The starting design was a 69-residue minibinder set against a bacterial glucosamine/galactosamine-6-phosphate isomerase domain-containing protein. All structures and binding effects described here were computed, and none were measured.

Target sequence: MCGDSPDIEAELRRYSALLEQYPADACVLGIGVNGHLAFNDPPADFNTSKLIHMVSLDRICRQQQVGEGHFPTLNDVPTQALSLTVPALLSAKQVLALVPEKRKAQIVLRTLTGSISPDCPASILRAHTHTSLFLDADSASLLGELPA

Starting binder: SKSHYEVYVLTKKEMLEQMRREMEEVGVDPRLIEEILRLEEKYFLSGKYPDGDAVVIPLSKPGVTVHRR

Folding the sequences together gives this model.
Amino acid sequence: MCGDSPDIEAELRRYSALLEQYPADACVLGIGVNGHLAFNDPPADFNTSKLIHMVSLDRICRQQQVGEGHFPTLNDVPTQALSLTVPALLSAKQVLALVPEKRKAQIVLRTLTGSISPDCPASILRAHTHTSLFLDADSASLLGELPA
Amino acid sequence: SKSHYEVYVLTKKEMLEQMRREMEEVGVDPRLIEEILRLEEKYFLSGKYPDGDAVVIPLSKPGVTVHRR
């Protein structure tokens, strides 16, 4: 969760609470530059039965929270957060992955062409029925011919 | 579809319109659809699209009650 607005944190908490009450029809997500989905960094657990789990936040993620204004200093950023698990994210009937911008081009290439592996959590999307991956020209810039 | 997933190369506006169609198709509450689209448009307007964030949309089906116990 890396927005400039406190409203974004509150909206994720609201959505997480709704997930506990209702099965997901859709999941909207992005892909991190290391392939992570939500706070599920590599290596991800593709087989957990948990819906939500506590994850440790690495230095890069915590620094992003400061750089984007969520916390005044690194020391103010939590070292752990609750995250939906990868299976919980993928349990939705439709997954909508939005991955614009040139800084994502390498992970898009890895996600679409590499092995499906916990070392790139987003690679599991290729095995999920009813996933839509949305790229722009910049994030697609390293792709040759798109998969059929 | 024959593939496990579909890949689109779209403008940001086209992404929002395709998202709307897909969420409508699976029965997402229209009020939630609009909230989600406003959030994504806010990110597009700010130029700060979050790295790897997930926005999960847990949507109830009409007449279905989820029990936690």
């Amino acid at each position: 969760m890396c927005g400039d607005s406190p409203d974004i944190e509150a909206e994720l908490r609201r959505y997480s609470a709704l997930l506990e009450q209702y099965p997901a029809d859709a999941c909207v997500l992005g892909i991190g530059v290391n392939g992570h989905l939500a706070f599920n960094d590599p290596p991800a657990d593709f087989n957990t039965s948990k819906l939500i789990h506590m994850v440790s936040l690495d230095r890069i993620c915590r620094q992003q929270q400061v750089g984007e204004g969520h916390f005044p200093t690194l020391n103010d950023v939590p070292t752990q957060a609750l995250s939906l698990t990868v299976p919980a994210l993928l349990s939705a009937k439709q997954v909508l992955a939005l991955v614009p911008e040139k800084r994502k081009a390498q992970i898009v290439l890895r996600t679409l062409t590499g092995s499906i592996s916990p070392d790139c959590p987003a690679s599991i999307l290729r095995a999920h029925t009813h996933t839509s991956l949305f790229l722009d020209a910049d994030s697609a810039s390293l792709l040759g011919e798109l998969p059929a | 579809s024959k593939s496990h997933y579909e890949v689109y190369v779209l403008t940001k506006k086209e992404m929002l319109e395709q998202m709307r169609r897909e969420m409508e198709e699976v029965g997402v509450d229209p009020r939630l659809i609009e909230e989600i689209l406003r959030l994504e448009e806010k990110y597009f307007l700010s130029g700060k699209y979050p790295d790897g964030d997930a926005v999960v949309i847990p949507l109830s089906k009409p007449g279905v009650t989820v029990h936690r116990r």

The binder's first strand paired with the target's backbone from Thr131 to Leu135, and its second ran alongside target Ala26 to Val28. Its first helix laid Met15, Met19 and Met23 over a hydrophobic patch around target Leu96, Leu98 and Phe134, while binder Asp51 formed salt bridges with target Arg103 and Lys104. Each candidate was made from, and compared with, the best design so far, called the template.

The first candidate put leucine in place of Val56, a second-strand residue resting on target Leu84. The predicted effect on affinity was detrimental. Leucine only grazed target Cys27 and Val28, so the compact, strand-favoring valine probably fitted better.

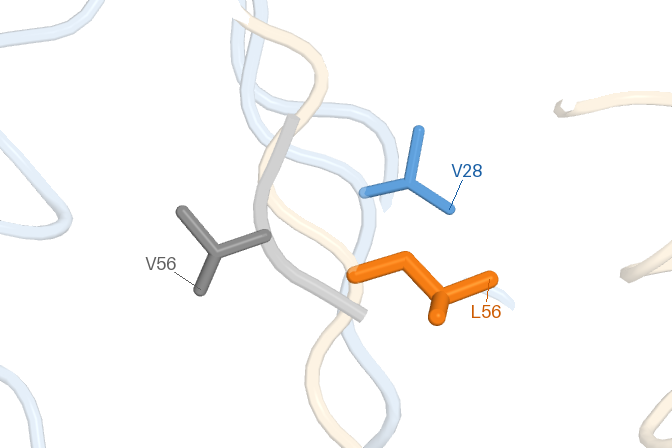
Leucine in place of Val56 near target Val28, with the old side chain gray, the new one orange and the target blue. Throughout, dashed lines are the polar contacts of just the one model drawn; some don't hold up in repeat predictions, and the text doesn't count them.

Next came glutamate in place of Met19, which lay against target Leu96, Leu98 and Phe134. This was predicted to leave the binder holding far less tightly. No reliable binding arrangement emerged, presumably because a charge is costly to bury among hydrophobic side chains.

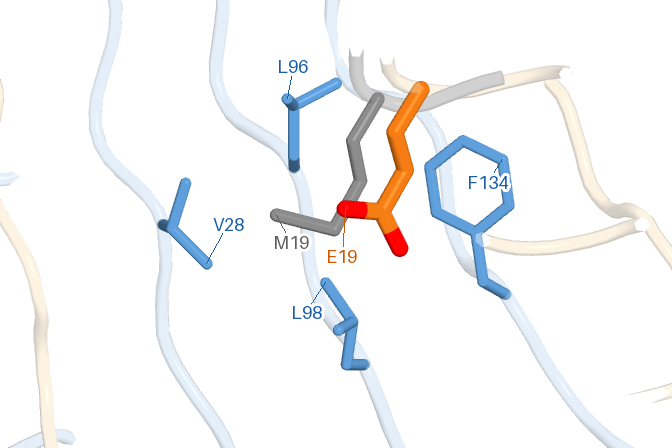
Glutamate in place of Met19, with target Val28, Leu96, Leu98 and Phe134.

One candidate combined alanine in place of Tyr8, whose ring met target Ser132 and Phe134, with arginine in place of Met23, which touched target Leu96. Together they sharply decreased predicted affinity. The binder could not be placed with confidence, and either the lost ring or the added charge might have been responsible.

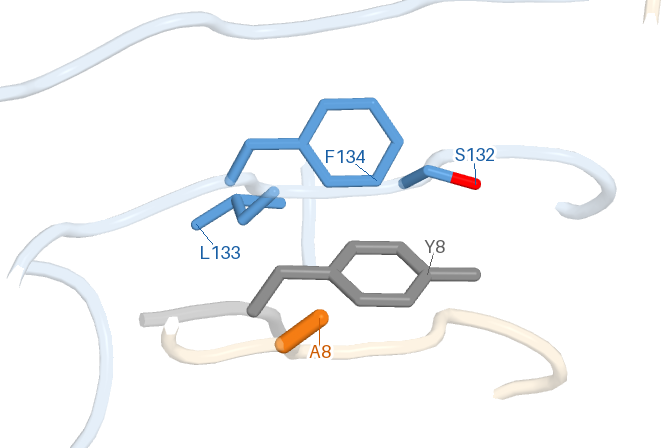
Alanine in place of Tyr8, with target Ser132, Leu133 and Phe134.

Arginine in place of Tyr8 was then tried alone, at a position whose backbone also bonded to target Leu133 and Leu135. It was expected to be a much poorer binder than the template. Again the placement was uncertain, suggesting that the aromatic ring helps seat this strand beside target Phe134.

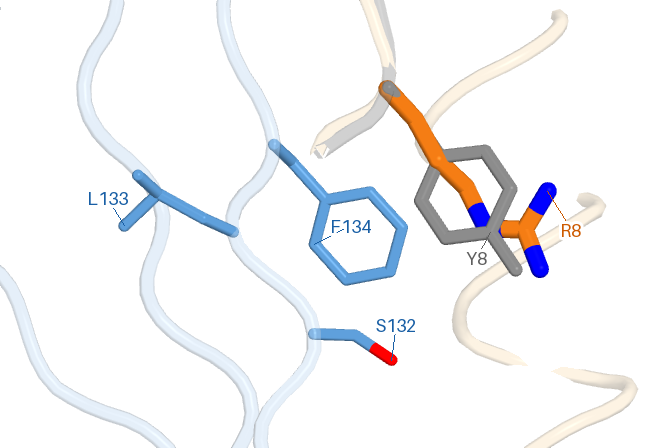
Arginine in place of Tyr8, with target Ser132, Leu133 and Phe134.

Tyrosine in place of His4, backbone-bonded to target His130, came with leucine in place of Ala54, which sat against target Ala38. The computed effect was strongly detrimental. The binder shifted, Tyr4 lost touch, and Leu54 landed on target Asp136. Crowding at position 54 is plausible, though the swaps were not separated.

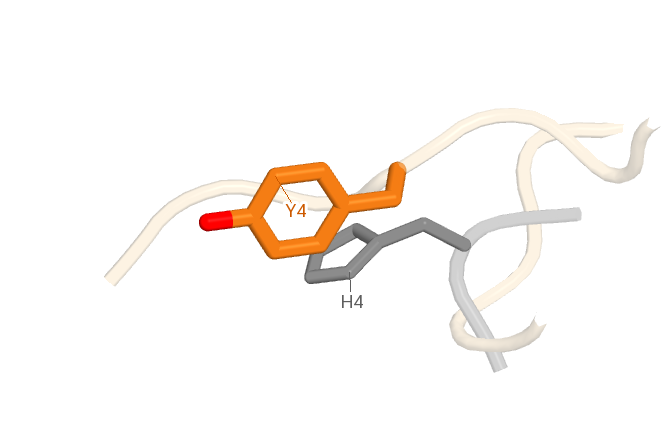
Tyrosine in place of His4, with the old binder overlaid on the new pose.

Another pair put leucine in place of Gly27, a loop residue brushing target Asp25, and valine in place of Glu35, on the second helix away from the interface. Binding was predicted to be much weaker. Neither residue gained a contact, so the interface offers little explanation. Losing a flexible glycine and a helix-friendly glutamate may have strained the fold.

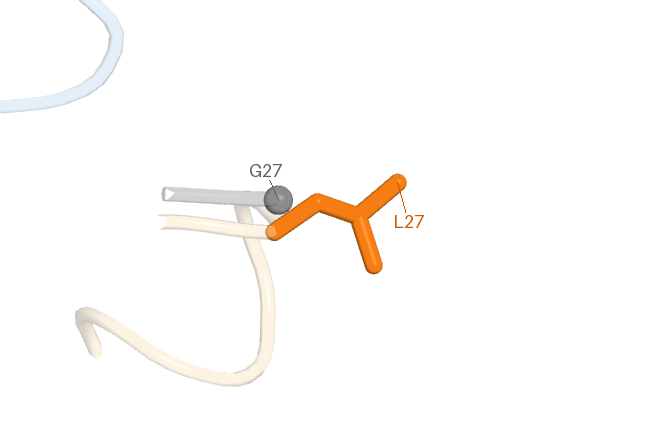
Leucine in place of Gly27, with no target residue close enough to draw.

Valine in place of Pro50 altered a loop residue that lightly touched target Arg103. The swap decreased predicted affinity. The binder shifted and its Tyr49 came off target Leu98 and Pro100, hinting that proline's rigidity helped shape the loop.

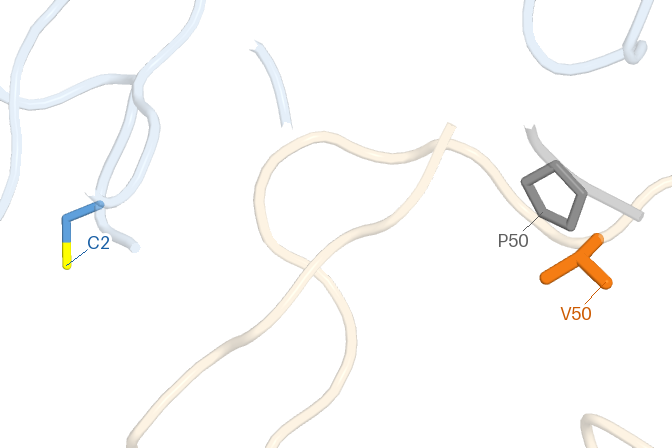
Valine in place of Pro50, with target Cys2.

Glutamine in place of Lys42 changed a second-helix position with no lasting hold on the target. This candidate was predicted to be on par with the template, which was kept. Glutamine also stayed clear, so the charge probably mattered little.

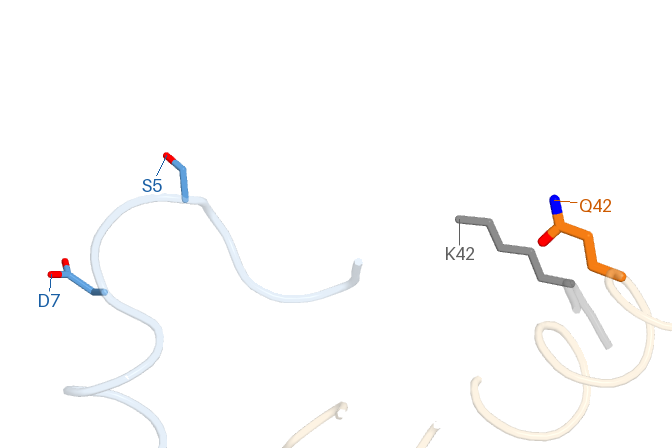
Glutamine in place of Lys42, with target Ser5 and Asp7.

Methionine then went in place of Leu10, which leaned on target Phe134 and bonded to the backbone of target Leu135. The expected effect on affinity was unfavorable. The binder sat differently and Met10 made no consistent contact. Leucine's branched shape may have held the strand's end better.

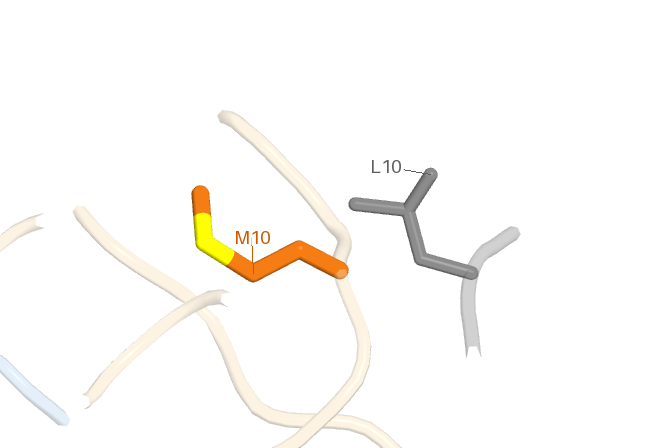
Methionine in place of Leu10, with the old binder overlaid on the new pose.

Arginine in place of Pro50, near target Arg103, was paired with isoleucine in place of Val66, a third-strand residue off the interface. The pair was predicted to bind less tightly. Ile66 reached target Tyr15, but Arg50 found no partner. As with valine, losing the proline may have been the cost.

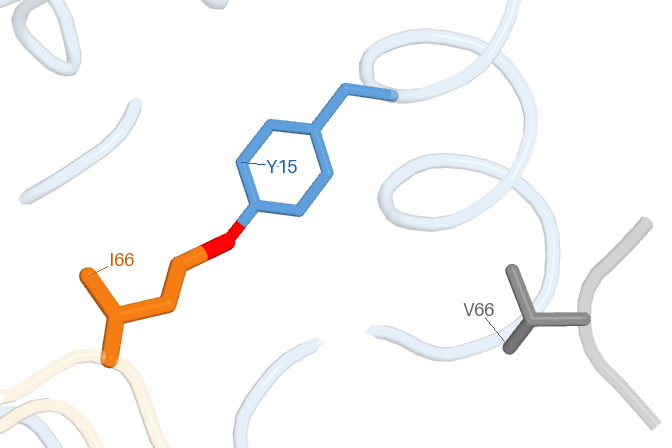
Isoleucine in place of Val66, with target Tyr15.

Alanine in place of Val26 trimmed a first-helix side chain lying against target Asp25 and Gln94. Modelled affinity fell. Alanine only skimmed those residues and target Lys93, apparently too short to fill the space.

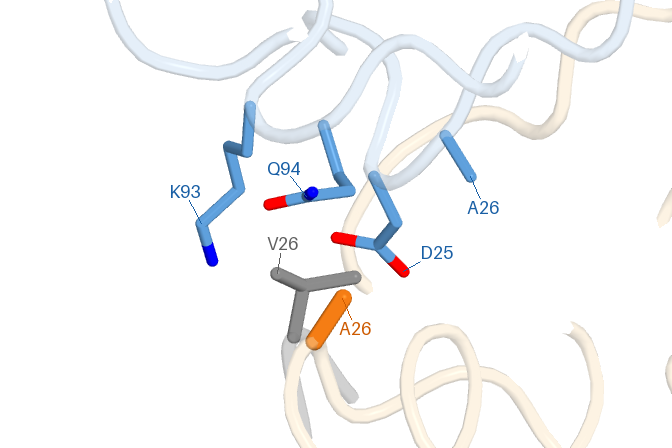
Alanine in place of Val26, with target Asp25, Ala26, Lys93 and Gln94.

Lysine in place of Ser3, which had no regular target partner, came with leucine in place of Pro58, which grazed target Tyr22, Pro23 and Ala24. This was predicted to be a better binder, and it became the template. Lys3 stayed free and Leu58 only brushed target Ala24 and Asp25, while binder Asp51 reached target Gln64. Removing proline may have eased the second strand, but neither swap was tested alone.

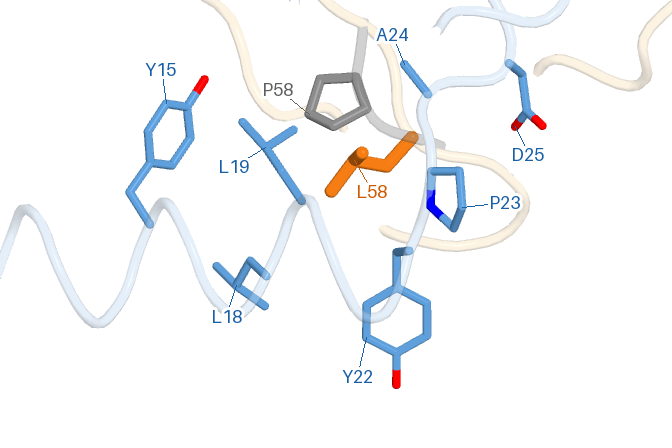
Leucine in place of Pro58, with target residues including Tyr22, Pro23, Ala24 and Asp25.

Tryptophan in place of Met19, now nestled among target Val28, Leu96, Leu98 and Phe134, was joined by serine in place of Leu59, in light contact with target Pro23 and Asp25. The predicted effect was severely detrimental. No dependable complex was found. Given the glutamate result, position 19 may need both hydrophobicity and a slim shape, though the serine could also have contributed.

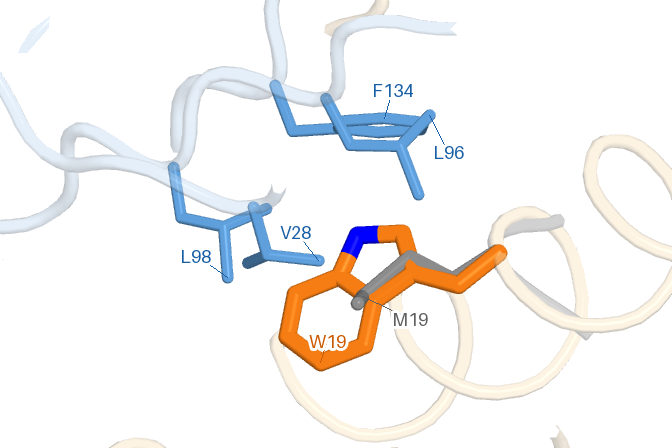
Tryptophan in place of Met19, with target Val28, Leu96, Leu98 and Phe134.

Tryptophan in place of Glu6, backbone-paired with target Thr131 and Leu133, accompanied leucine in place of Val55, which skimmed target Cys27 and Val28. The binder was expected to hold far less tightly. Trp6 kept the backbone bonds and Leu55 remained marginal, but binder Met19 lost target Leu96. The added bulk may have disturbed packing nearby.

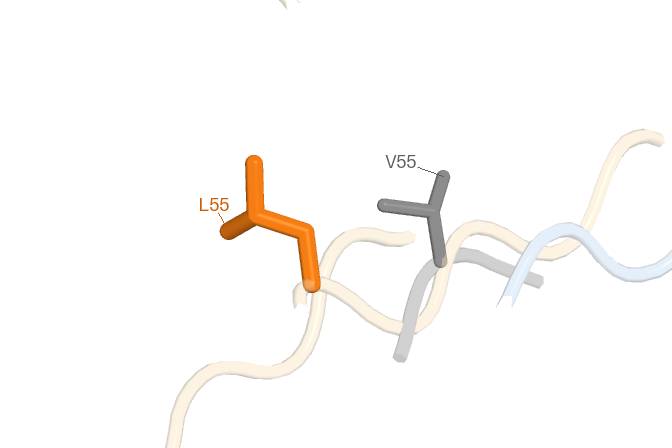
Leucine in place of Val55, with the old binder overlaid on the new pose.

Alanine in place of Pro62 changed a loop residue that had no persistent target contact. The swap increased predicted affinity and was carried into the template. Ala62 settled on target Tyr22, binder Val56 met target Ala38 and Leu89, and binder Ile57 bonded to the backbone of target Val28. A more pliable loop probably let the second strand reseat, outweighing a lost salt bridge between binder Lys12 and target Asp136.

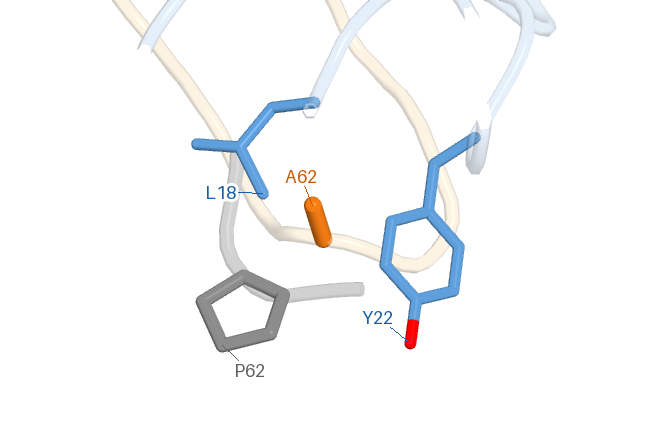
Alanine in place of Pro62 near target Leu18 and Tyr22, with the old binder overlaid on the new pose.

Tyrosines then went in place of both Ala54, which touched target Phe39, and Ile57, backbone-bonded to target Val28. The prediction was a poorer binder than the template. Tyr54 bonded to the backbone of target Gly30, and Tyr57 lay on target Cys27, Leu84 and Leu89. However, binder Val56 and Leu58 lost contacts, so the rings seem to have displaced existing packing.

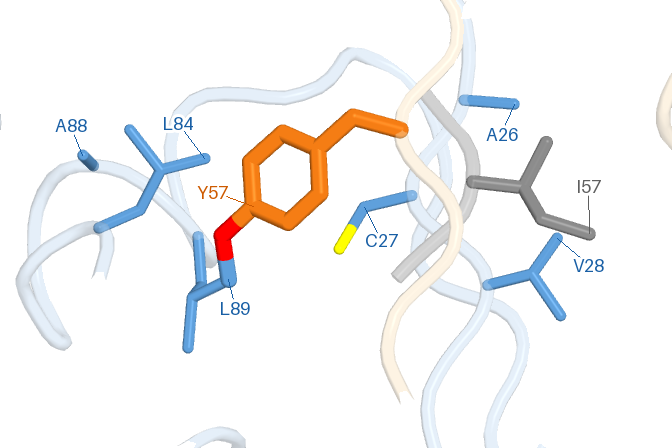
Tyrosine in place of Ile57, with target residues including Cys27, Val28, Leu84 and Leu89.

Phenylalanine in place of Tyr5 removed a hydroxyl from a first-strand ring resting on target Leu112 and Arg126. No real effect on affinity was predicted, and the template stayed. The ring additionally met target Leu125, Thr131 and Leu133, but the hydroxyl appeared to matter little either way.

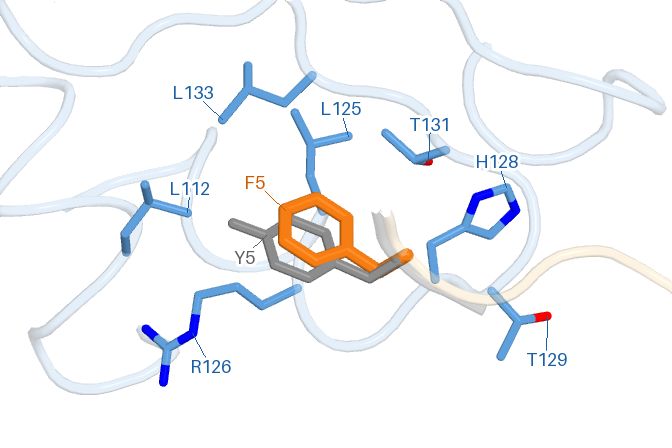
Phenylalanine in place of Tyr5, with target residues including Leu112, Leu125, Arg126 and Leu133.

Phenylalanine in place of Tyr5, beside target Leu112 and Arg126, was also combined with histidine in place of Phe44, a second-helix residue lying on target Leu29, Gly30 and Leu98. This was predicted to bind more tightly, and both swaps were kept. His44 stayed against target Leu29 and Gly30 and hydrogen-bonded to the latter's backbone, while binder Lys12 gained a salt bridge with target Glu101. Since Phe5 alone was neutral, the gain probably came from histidine, whose polar ring can bond to exposed backbone.

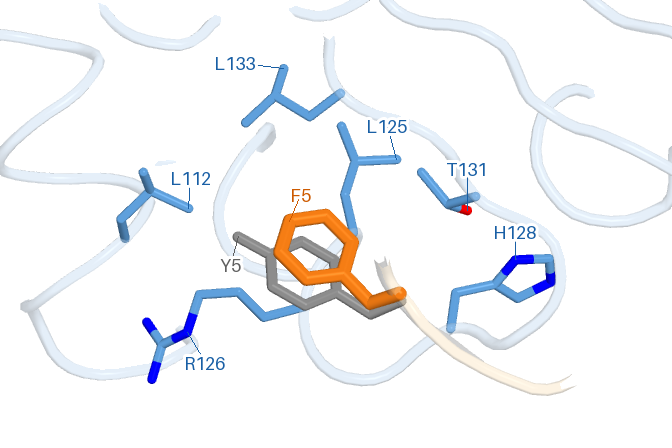
Phenylalanine in place of Tyr5 in the double swap, with target residues including Leu112, Leu125, Arg126 and Leu133.

That candidate was the best overall. Carrying Lys3, Phe5, His44, Leu58 and Ala62, it had a confidently modelled interface and was predicted to bind far better than the starting design.

Final binder: SKKHFEVYVLTKKEMLEQMRREMEEVGVDPRLIEEILRLEEKYHLSGKYPDGDAVVILLSKAGVTVHRR

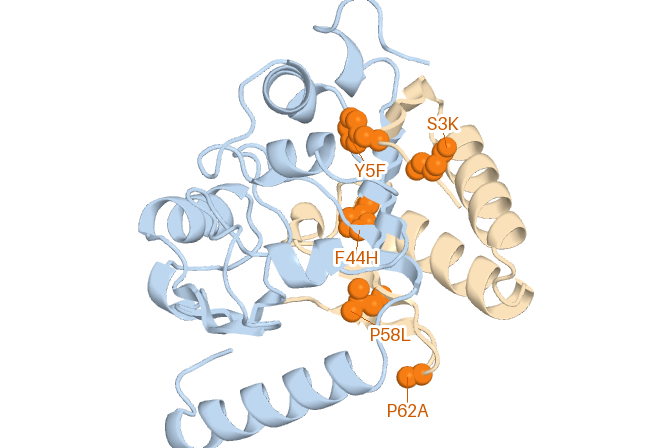
The final complex, with the target pale blue, the binder pale orange and the changed side chains as orange spheres.

For this target, the predictions favor a binder that pairs strands with both Thr131 to Leu135 and Asp25 to Val28, and covers the hydrophobic patch between them. On the binder, that means an aromatic ring at position 5, tyrosine at 8 and leucine at 10 beside target Phe134, and a slim, hydrophobic methionine at 19. They also favor valine at 26 and 56, a hydrogen-bonding ring at 44 beside target Gly30, and a small residue at 62 against target Tyr22. In the best model, binder Asp53 met target Arg103 and Lys104, and binder Lys12 met target Glu101.

The predictions argue against charge at binder positions 8 and 19 and, less certainly because those swaps came in pairs, against bulk at 19, 54, 55 and 57. Prolines need judging individually: the models favored keeping Pro50, but improved when Pro62 was replaced and when Pro58 was replaced along with Ser3.